The target is the alkaline phosphatase synthesis transcriptional regulatory protein PhoP from Nitrososphaeria.

Target sequence: MSLKDANPSSSSSHSIVIVDDEMELASLFKTFLTNVGYDAISFSDPLLALEYFKETPDNHSILITDMRMPGICGIELARKIREENDKIKIFLMTAFDIVDLKNHPDYNAAKIDRLLQKPVRFSELREMINNELKN

Starting nanobody, numbered sequentially along the chain: EVQLVESGGGLVQPGRSLTLSCAASGFTFSNVVMTWYRQAPGKQRELVAFINSVSIKYADSVKGRFTISRDNAKNSIYLQMNSLRPEDTALYYCAALTPEDADVFEPVRYWGQGTQVTVSS

Predicted complex (target, then binder):
Amino acid sequence: MSLKDANPSSSSSHSIVIVDDEMELASLFKTFLTNVGYDAISFSDPLLALEYFKETPDNHSILITDMRMPGICGIELARKIREENDKIKIFLMTAFDIVDLKNHPDYNAAKIDRLLQKPVRFSELREMINNELKN
Amino acid sequence: EVQLVESGGGLVQPGRSLTLSCAASGFTFSNVVMTWYRQAPGKQRELVAFINSVSIKYADSVKGRFTISRDNAKNSIYLQMNSLRPEDTALYYCAALTPEDADVFEPVRYWGQGTQVTVSS
Repeated sequence: MSLKDANPSSSSSHSIVIVDDEMELASLFKTFLTNVGYDAISFSDPLLALEYFKETPDNHSILITDMRMPGICGIELARKIREENDKIKIFLMTAFDIVDLKNHPDYNAAKIDRLLQKPVRFSELREMINNELKN
Repeated sequence: EVQLVESGGGLVQPGRSLTLSCAASGFTFSNVVMTWYRQAPGKQRELVAFINSVSIKYADSVKGRFTISRDNAKNSIYLQMNSLRPEDTALYYCAALTPEDADVFEPVRYWGQGTQVTVSS
């Protein structure tokens, strides 16, 4: 089959949502996860990601967000998304020490499920996602 | 050894077309974000277009005029530039961002040497 016959579909919900203001990196995450079999969508603007969640609040299993982004940071984004979906698993990519994160006013409400601190290989990220999508 | 080799630059008149090529070697092409950048004299380097297995994106300044494509069998990407304008004059770079099994925070990026495109009467 030719590549133009592929129909990834503009339907609707994606199990994994990626938010990273570095546009090429966001696209790299999406491509990697898609190529290993996940249904992924990426955003480089956290406010557009938040708008997307408000329109489809219950349709997603995992959020992967960077901590440092212009506008709103990853913890603030996570808190706002928790207002829409209390069941989503939230992975936060951060270089910050856990003590500094706990001092953030939105930390407790964000209910972060996994902190991703380097080093984290793409193969390890895949395994973490697989474990969260299984029971 | 990873290498990116651009070709196809040159001097062309406004309104004409040019195709840039970038041949890649030393990595698996299927998971890579391949990008064309350009840098005009005295300007910051800017993204022109990128392509991977699931998406294509263009800078607003080139939409409708430029087309990025790839050939996985030849490990190459192309930039078809139509309706060229003097403001497209720049050194055009090919770049590759890979999910090398090292670190999701700092994936590896490779750069070509660039190929010059000059649009003038």

All structures and binding effects described here come from computation, not measurement.

## Trial 1

The predicted affinity conferred by p.Leu97Trp/p.Arg109Asn falls far below that of the parent, the best design so far and here the starting nanobody. In the parent's CDR3, Leu97 rests against target Glu24 and Leu28, while Arg109 forms a salt bridge with Glu24. The variant cannot be placed reliably on the target. Tryptophan may crowd the helix and asparagine lacks the positive charge, but the two effects cannot be separated.

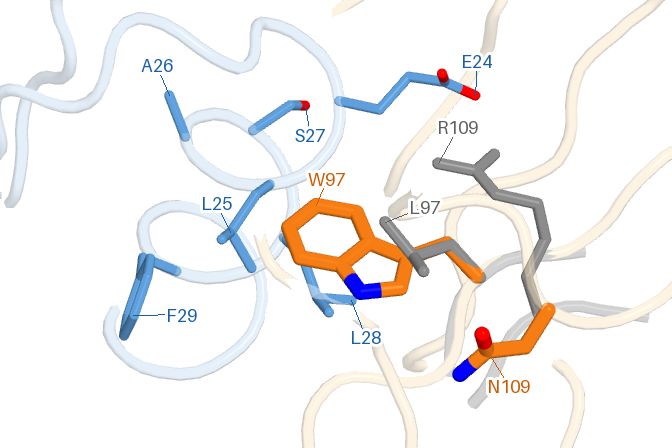
The p.Leu97Trp/p.Arg109Asn variant is laid onto the parent's pose, with old side chains gray, new ones orange and target residues Glu24 to Phe29 blue. In every panel, a dashed line is a polar contact in that particular model; the text goes by what most predictions agree on, which may be fewer bonds.

## Trial 2

The modelled interface for p.Thr35Ile/p.Phe105Pro is likely much worse than the parent's. Thr35 in CDR1 hydrogen-bonds to target Glu24, and Phe105 in CDR3 covers a target patch including Met93, Leu116 and Lys118. Isoleucine has no hydroxyl, and proline removes the aromatic ring while constraining the backbone. Either could explain why no convincing complex emerges.

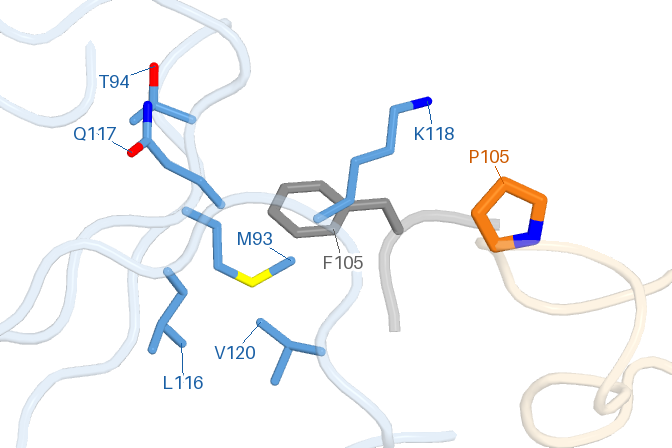
The p.Phe105Pro change is overlaid on the parent's pose near target Met93, Leu116 and Lys118.

## Trial 3

The p.Leu97Asn/p.Val104Trp variant is predicted to be a far weaker binder than the parent. Val104 in CDR3 sits among target Phe29, Val120, Phe122 and Leu125, its backbone hydrogen-bonded to that of Val120. Tryptophan may be too large there, while Asn97 would bring a polar amide beside target Leu28. Both are inferences, since the variant's placement is uncertain.

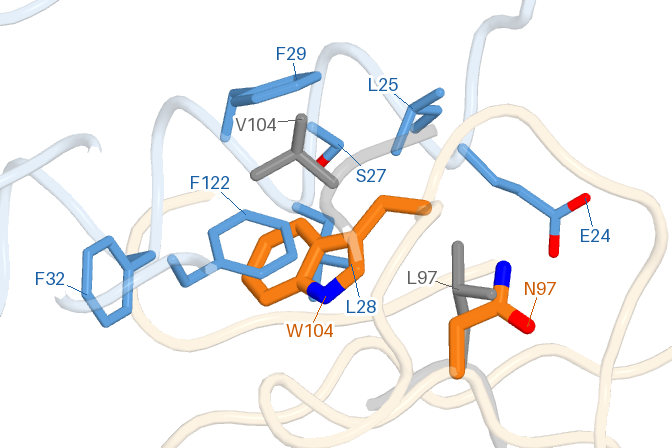
The p.Leu97Asn/p.Val104Trp changes are overlaid on the parent's pose near target Glu24, Leu28, Phe29 and Phe122.

## Trial 4

The expectation is that p.Phe50Asp greatly weakens binding. Phe50 in CDR2 lies across target Met23, Glu24 and Ser27, whereas the variant finds no dependable binding position. Aspartate removes a broad contact surface and would put a negative charge beside Glu24, so lost packing and repulsion probably both contribute.

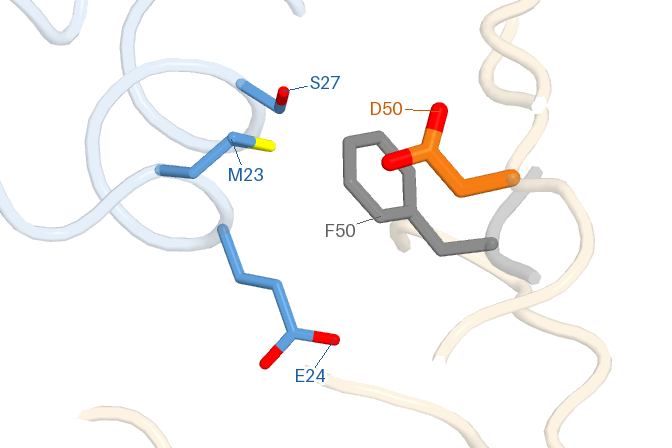
The p.Phe50Asp change is shown with target Met23, Glu24 and Ser27.

## Trial 5

Predicted binding under p.Ser30Lys/p.Leu97Tyr is severely impaired, so the starting design remains the parent. Ser30 in CDR1 hydrogen-bonds to target Asn35 through its backbone, which lysine could in principle also do. Suspicion therefore falls on the bulkier Tyr97 beside target Glu24 and Leu28, although it is not tested alone and the variant's contacts are unresolved.

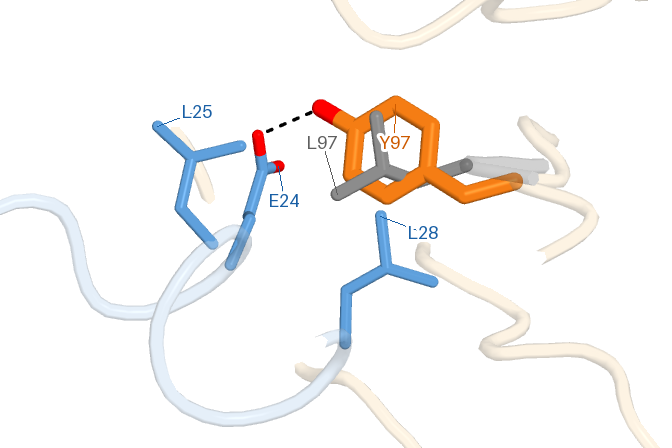
The p.Leu97Tyr change is shown with target Glu24, Leu25 and Leu28.

## Trial 6

The computed affinity conferred by p.Pro99Phe/p.Ala102Glu/p.Val104Thr far exceeds the parent's, and all three CDR3 changes are carried forward. Pro99 contacts target Leu28, Phe32 and Phe122; Phe99 reaches Leu25, Leu28, Phe29 and Phe32, a hydrophobic surface suited to an aromatic ring. Binder residue 102 makes only glancing contact in either form.

Thr104 leaves the site held by valine and rests on target Pro119. The loop rearranges: binder Phe105 moves from the Met93 patch toward target Phe29, and binder Asp103 gains a backbone hydrogen bond with target Phe122. The gain may reflect this whole repacking and cannot be assigned to one change.

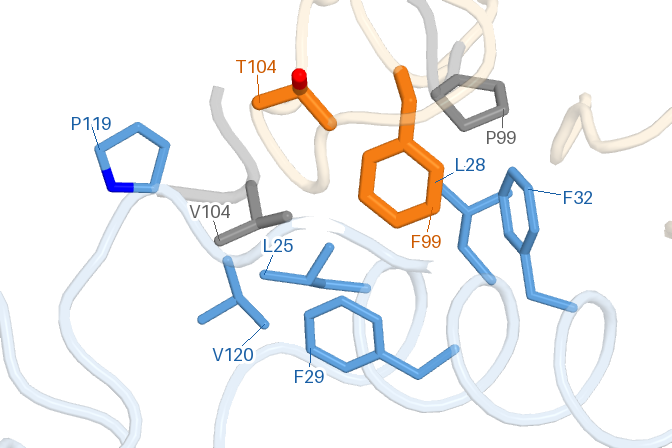
The old binder is laid onto the new pose to show p.Pro99Phe/p.Val104Thr near target Leu25, Leu28, Phe29, Phe32 and Pro119.

## Trial 7

The modelled interface for p.Asp103Ile is likely about as good as that of the parent, which is retained. Binder Asp103 forms a salt bridge with target Arg121 and hydrogen bonds with Ser123. Isoleucine gives these up but keeps the backbone bond to Phe122, and binder Thr104 gains contact with Arg121. The aspartate's side-chain bonds thus appear dispensable.

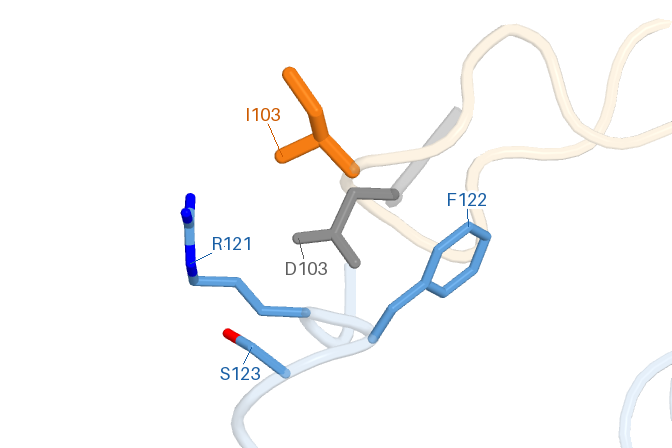
The p.Asp103Ile change is shown with target Arg121, Phe122 and Ser123.

## Trial 8

The p.Phe105Tyr variant is predicted to be a stronger binder and becomes the parent. In the rearranged loop, Phe105 contacts target Phe29, Phe32, Val120, Phe122 and Leu125 and makes the backbone bond to Val120. Tyrosine keeps that bond and trades Phe32 and Leu125 for Leu25 and Met93, while binder Phe99 gains contact with Phe122. The hydroxyl has no evident bonding partner, so better seating of the ring is a plausible explanation.

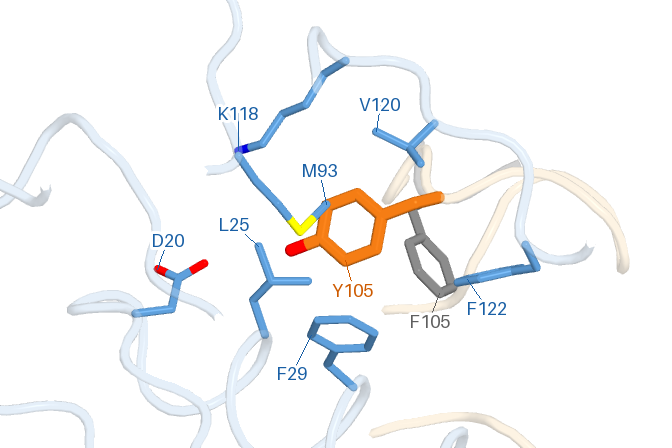
The p.Phe105Tyr change is shown with target Leu25, Phe29, Met93, Val120 and Phe122.

## Trial 9

The calculations suggest that p.Phe29Ser/p.Val54Gln strengthens binding, and both changes are kept. Val54 in CDR2 only grazes target Thr31, whereas the longer, polar glutamine lies against it and hydrogen-bonds to target Lys30, Thr31 and Thr34. Binder Asn31 gains a bond to the backbone of target Leu28, although binder Asn52 and Ser55 each lose one to Ser27. Binder residue 29 in CDR1 has no consistent target contact in either form. Glutamine is thus the likelier contributor, but serine could act indirectly.

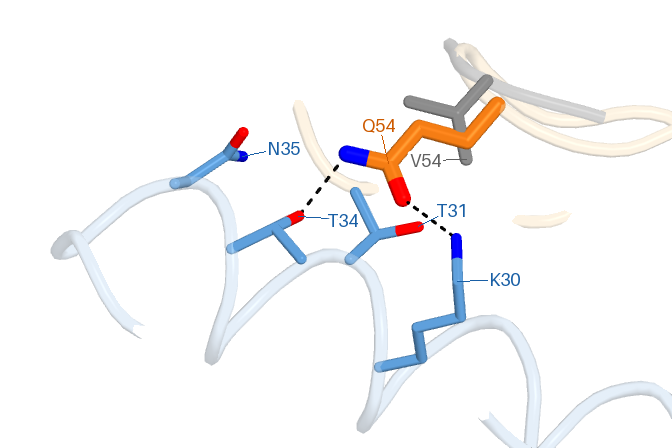
The p.Val54Gln change is shown with target Lys30, Thr31, Thr34 and Asn35.

## Trial 10

Modelled binding under p.Leu97Phe/p.Phe99Ile is greatly impaired. Phe97 keeps leucine's contacts with target Glu24 and Leu25 but loses Leu28. Ile99 touches target Leu28 and Phe32, no longer reaching Phe29 or Phe122, and binder Tyr105 loses its packing against Leu25 and Met93. Both replacements are hydrophobic, which suggests that shape matters here as well.

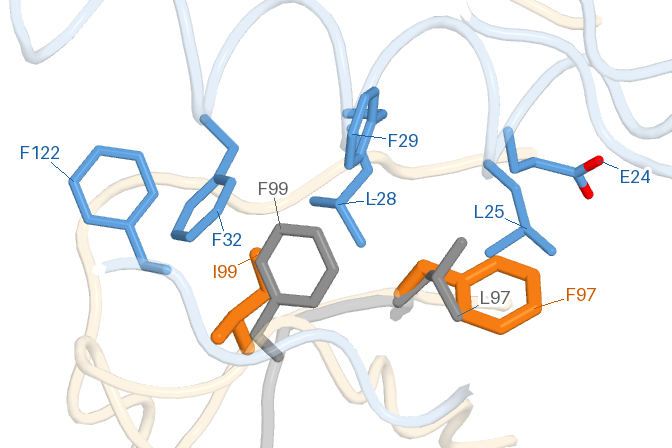
The p.Leu97Phe/p.Phe99Ile changes are shown with target Glu24, Leu25, Leu28, Phe29, Phe32 and Phe122.

## Trial 11

The predicted affinity conferred by p.Phe50Val/p.Asp103Lys trails the parent's by a wide margin. Where Phe50 spans target Met23, Glu24 and Ser27, valine merely brushes Met23, and framework Leu47 also loses contact with Glu24. Lys103 preserves the backbone bond to target Phe122. The missing ring is the likelier cause, although a positive charge near target Arg121 may add to the cost.

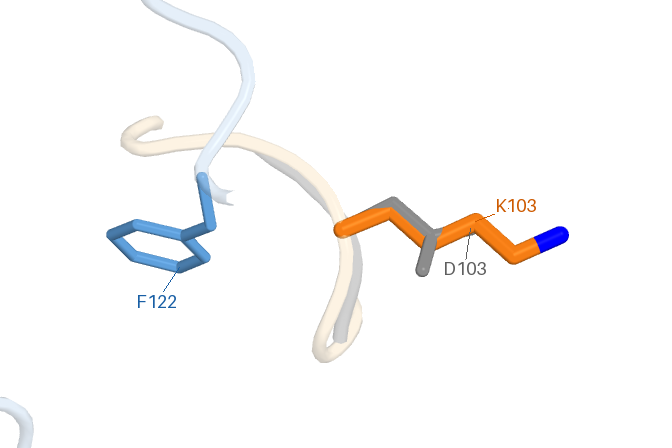
The p.Asp103Lys change is shown with target Phe122.

## Trial 12

The computed interface for p.Tyr105Trp is likely worse than the parent's. Tryptophan retains the backbone bond to target Val120 but exchanges contacts with Leu25, Lys118 and Phe122 for Phe32, Leu33 and Leu125. Binder Phe99 also loses Phe122, and Gln54 loses its bond to target Thr31. The larger ring seems to fit only by disturbing other contacts.

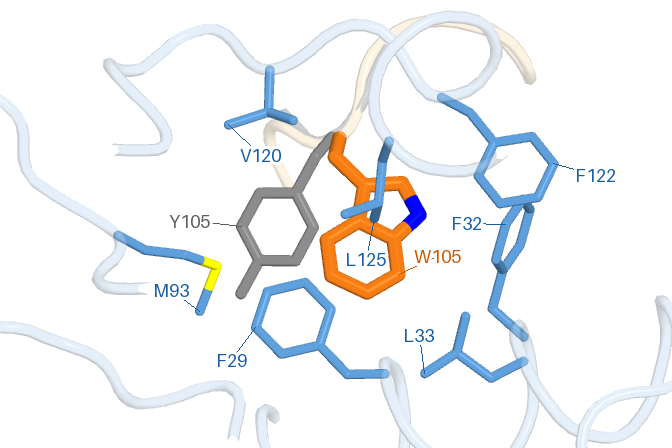
The p.Tyr105Trp change is shown with target Phe29, Phe32, Leu33, Met93, Val120, Phe122 and Leu125.

## Trial 13

The p.Val33Tyr/p.Asp103Tyr/p.Thr104Ile variant is expected to bind far more weakly than the parent. Val33 in CDR1 fits against target Glu24 and Leu28, whereas binder Asp103 bonds through its backbone and Thr104 only skims the target's Pro119 to Phe122 stretch. Crowding by Tyr33 is plausible, as is a disturbed CDR3 conformation. With no trustworthy model of the complex, the cause stays open.

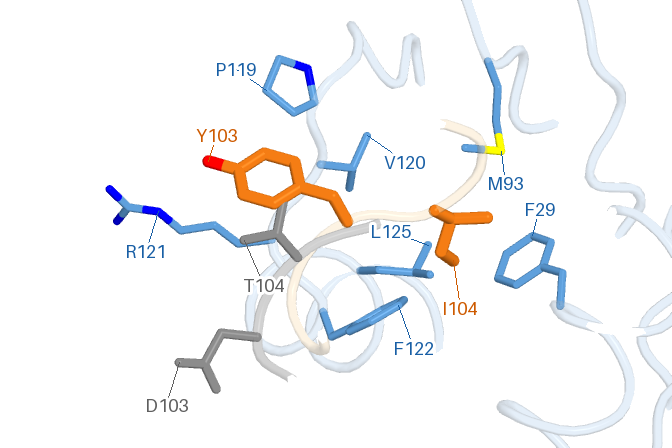
The p.Asp103Tyr/p.Thr104Ile changes are overlaid on the parent's pose near target Pro119 to Phe122.

## Trial 14

The prediction is that p.Phe50Ala/p.Pro107Ile sharply weakens binding. Alanine removes the ring covering target Met23, Glu24 and Ser27, and isoleucine replaces a proline that touches target Leu25 and may brace CDR3. No well-defined complex results. This agrees with the other replacements of Phe50, leaving the cost at position 107 unknown.

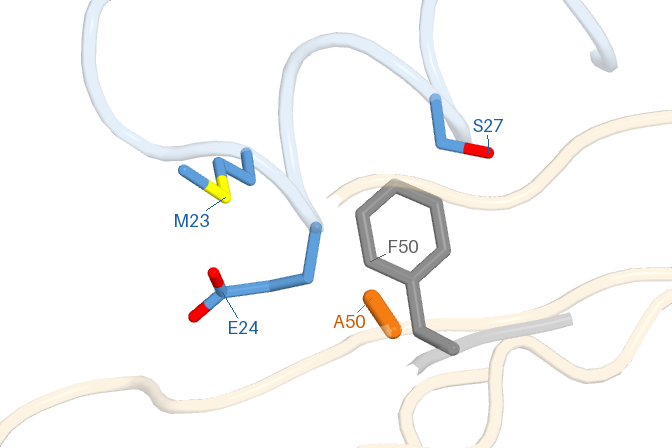
The p.Phe50Ala change is shown with target Met23, Glu24 and Ser27.

## Trial 15

Computed binding under p.Phe99Ile is impaired. Isoleucine again keeps target Leu28 and gains Phe32 but loses Phe29 and Phe122, while binder Tyr105 loses Leu25. The shorter, branched side chain apparently cannot replace the ring's reach. The decline is milder than in trial 10, implying that p.Leu97Phe adds its own penalty there.

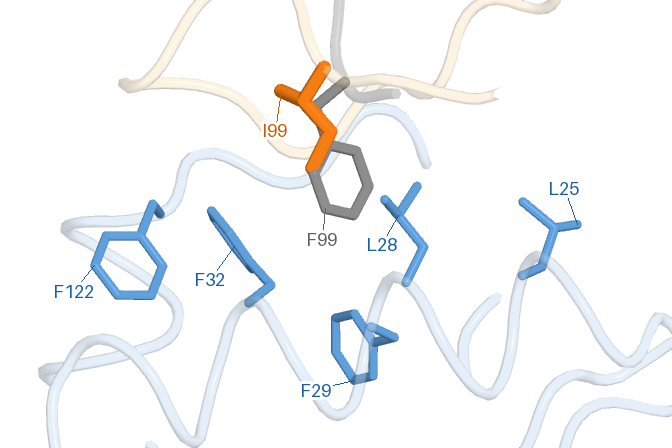
The p.Phe99Ile change is shown with target Leu25, Leu28, Phe29, Phe32 and Phe122.

## Trial 16

The modelled affinity conferred by p.Ser55Pro/p.Leu97Ser/p.Arg109Lys lags far behind the parent's. Ser97 gives up leucine's packing against target Glu24, Leu25 and Leu28, scarcely reaching the last, although Lys109 maintains the Glu24 salt bridge. The binder shifts, and its CDR2 residue 55 moves from the edge of target Ser27 onto Leu48. Lost hydrophobic bulk or a proline-distorted loop could be responsible.

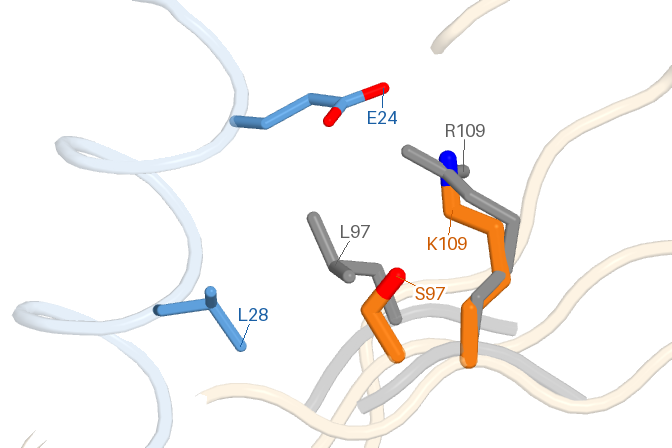
The old binder is laid onto the new pose to show p.Leu97Ser/p.Arg109Lys near target Glu24 and Leu28.

## Trial 17

The predicted interface for p.Ser55Phe/p.Tyr105Glu is likely much poorer than the parent's. Glu105 leaves tyrosine's hydrophobic site and loses the backbone bond to target Val120, instead touching Pro119 and forming a salt bridge with Arg121. The binder moves, and Phe55 meets target Met23. These new contacts probably cannot repay the loss of the aromatic anchor, though Phe55 may share the blame.

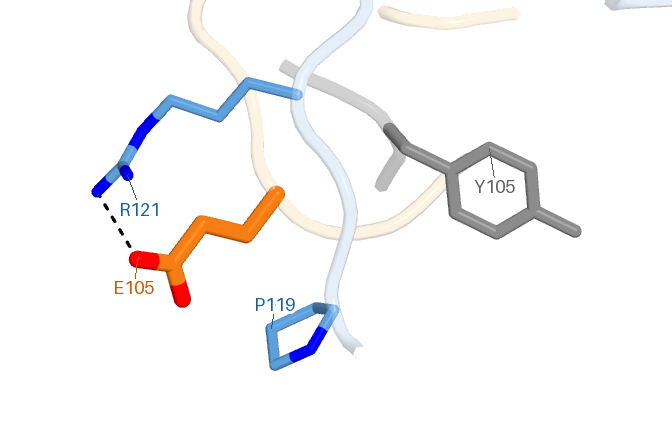
The old binder is laid onto the new pose to show p.Tyr105Glu near target Pro119 and Arg121.

## Trial 18

The p.Gln54Val/p.Phe99Ile/p.Arg109Phe variant is computed to be a far weaker binder than the parent. It removes the amide that bonds to target Lys30, Thr31 and Thr34, the ring that reaches Phe29 and Phe122, and the charge paired with Glu24. Its own contacts cannot be assigned reliably. Since p.Phe99Ile alone costs less, one or both of the other changes probably deepen the loss.

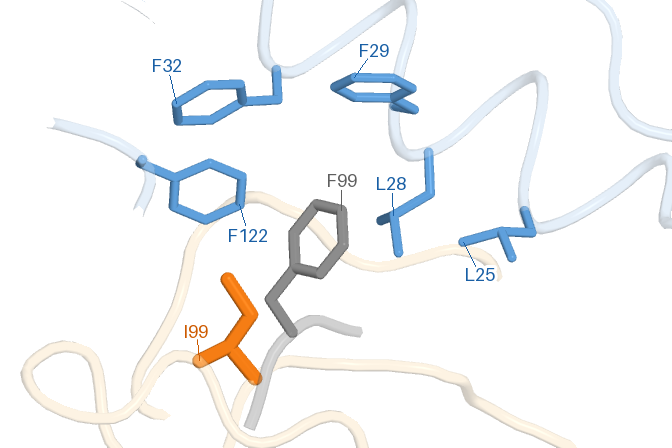
The p.Phe99Ile change is overlaid on the parent's pose near target Leu28, Phe29, Phe32 and Phe122.

## What the predictions favor

The best design of the series is that of trial 9, which carries p.Phe29Ser/p.Val54Gln/p.Pro99Phe/p.Ala102Glu/p.Val104Thr/p.Phe105Tyr. Its interface is modelled with confidence, and its predicted binding is far better than the starting nanobody's.

Final sequence: EVQLVESGGGLVQPGRSLTLSCAASGFTSSNVVMTWYRQAPGKQRELVAFINSQSIKYADSVKGRFTISRDNAKNSIYLQMNSLRPEDTALYYCAALTFEDEDTYEPVRYWGQGTQVTVSS

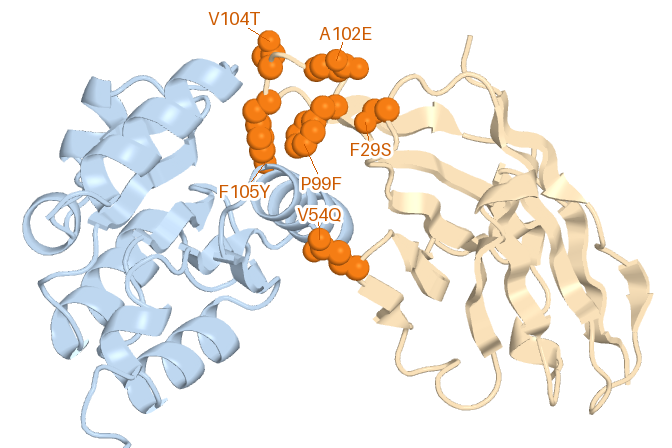
The whole final complex shows the target in pale blue, the binder in pale orange and side chains that differ from the start as orange spheres.

The predictions favor a CDR3 that fits the hydrophobic surface around target Leu25, Leu28, Phe29 and Phe122. This means leucine at binder position 97, phenylalanine rather than isoleucine at 99, and tyrosine rather than phenylalanine or tryptophan at 105. Backbone hydrogen bonds from positions 103 and 105 fasten the loop to target Phe122 and Val120, and 103 accepts either aspartate or isoleucine.

Around target Glu24, the favored binder supplies hydrogen bonds from Thr35 and framework Tyr37, a positive charge at 109 and an aromatic ring at 50. Farther along the helix, target Lys30, Thr31 and Thr34 appear to suit polar amides such as binder Asn52 and Gln54.

The predictions argue against small or acidic residues at binder position 50. They also disfavor aromatic or small polar residues at 97, proline or glutamate at 105, and a neutral residue at 109, although those cautions rest on changes made in combination.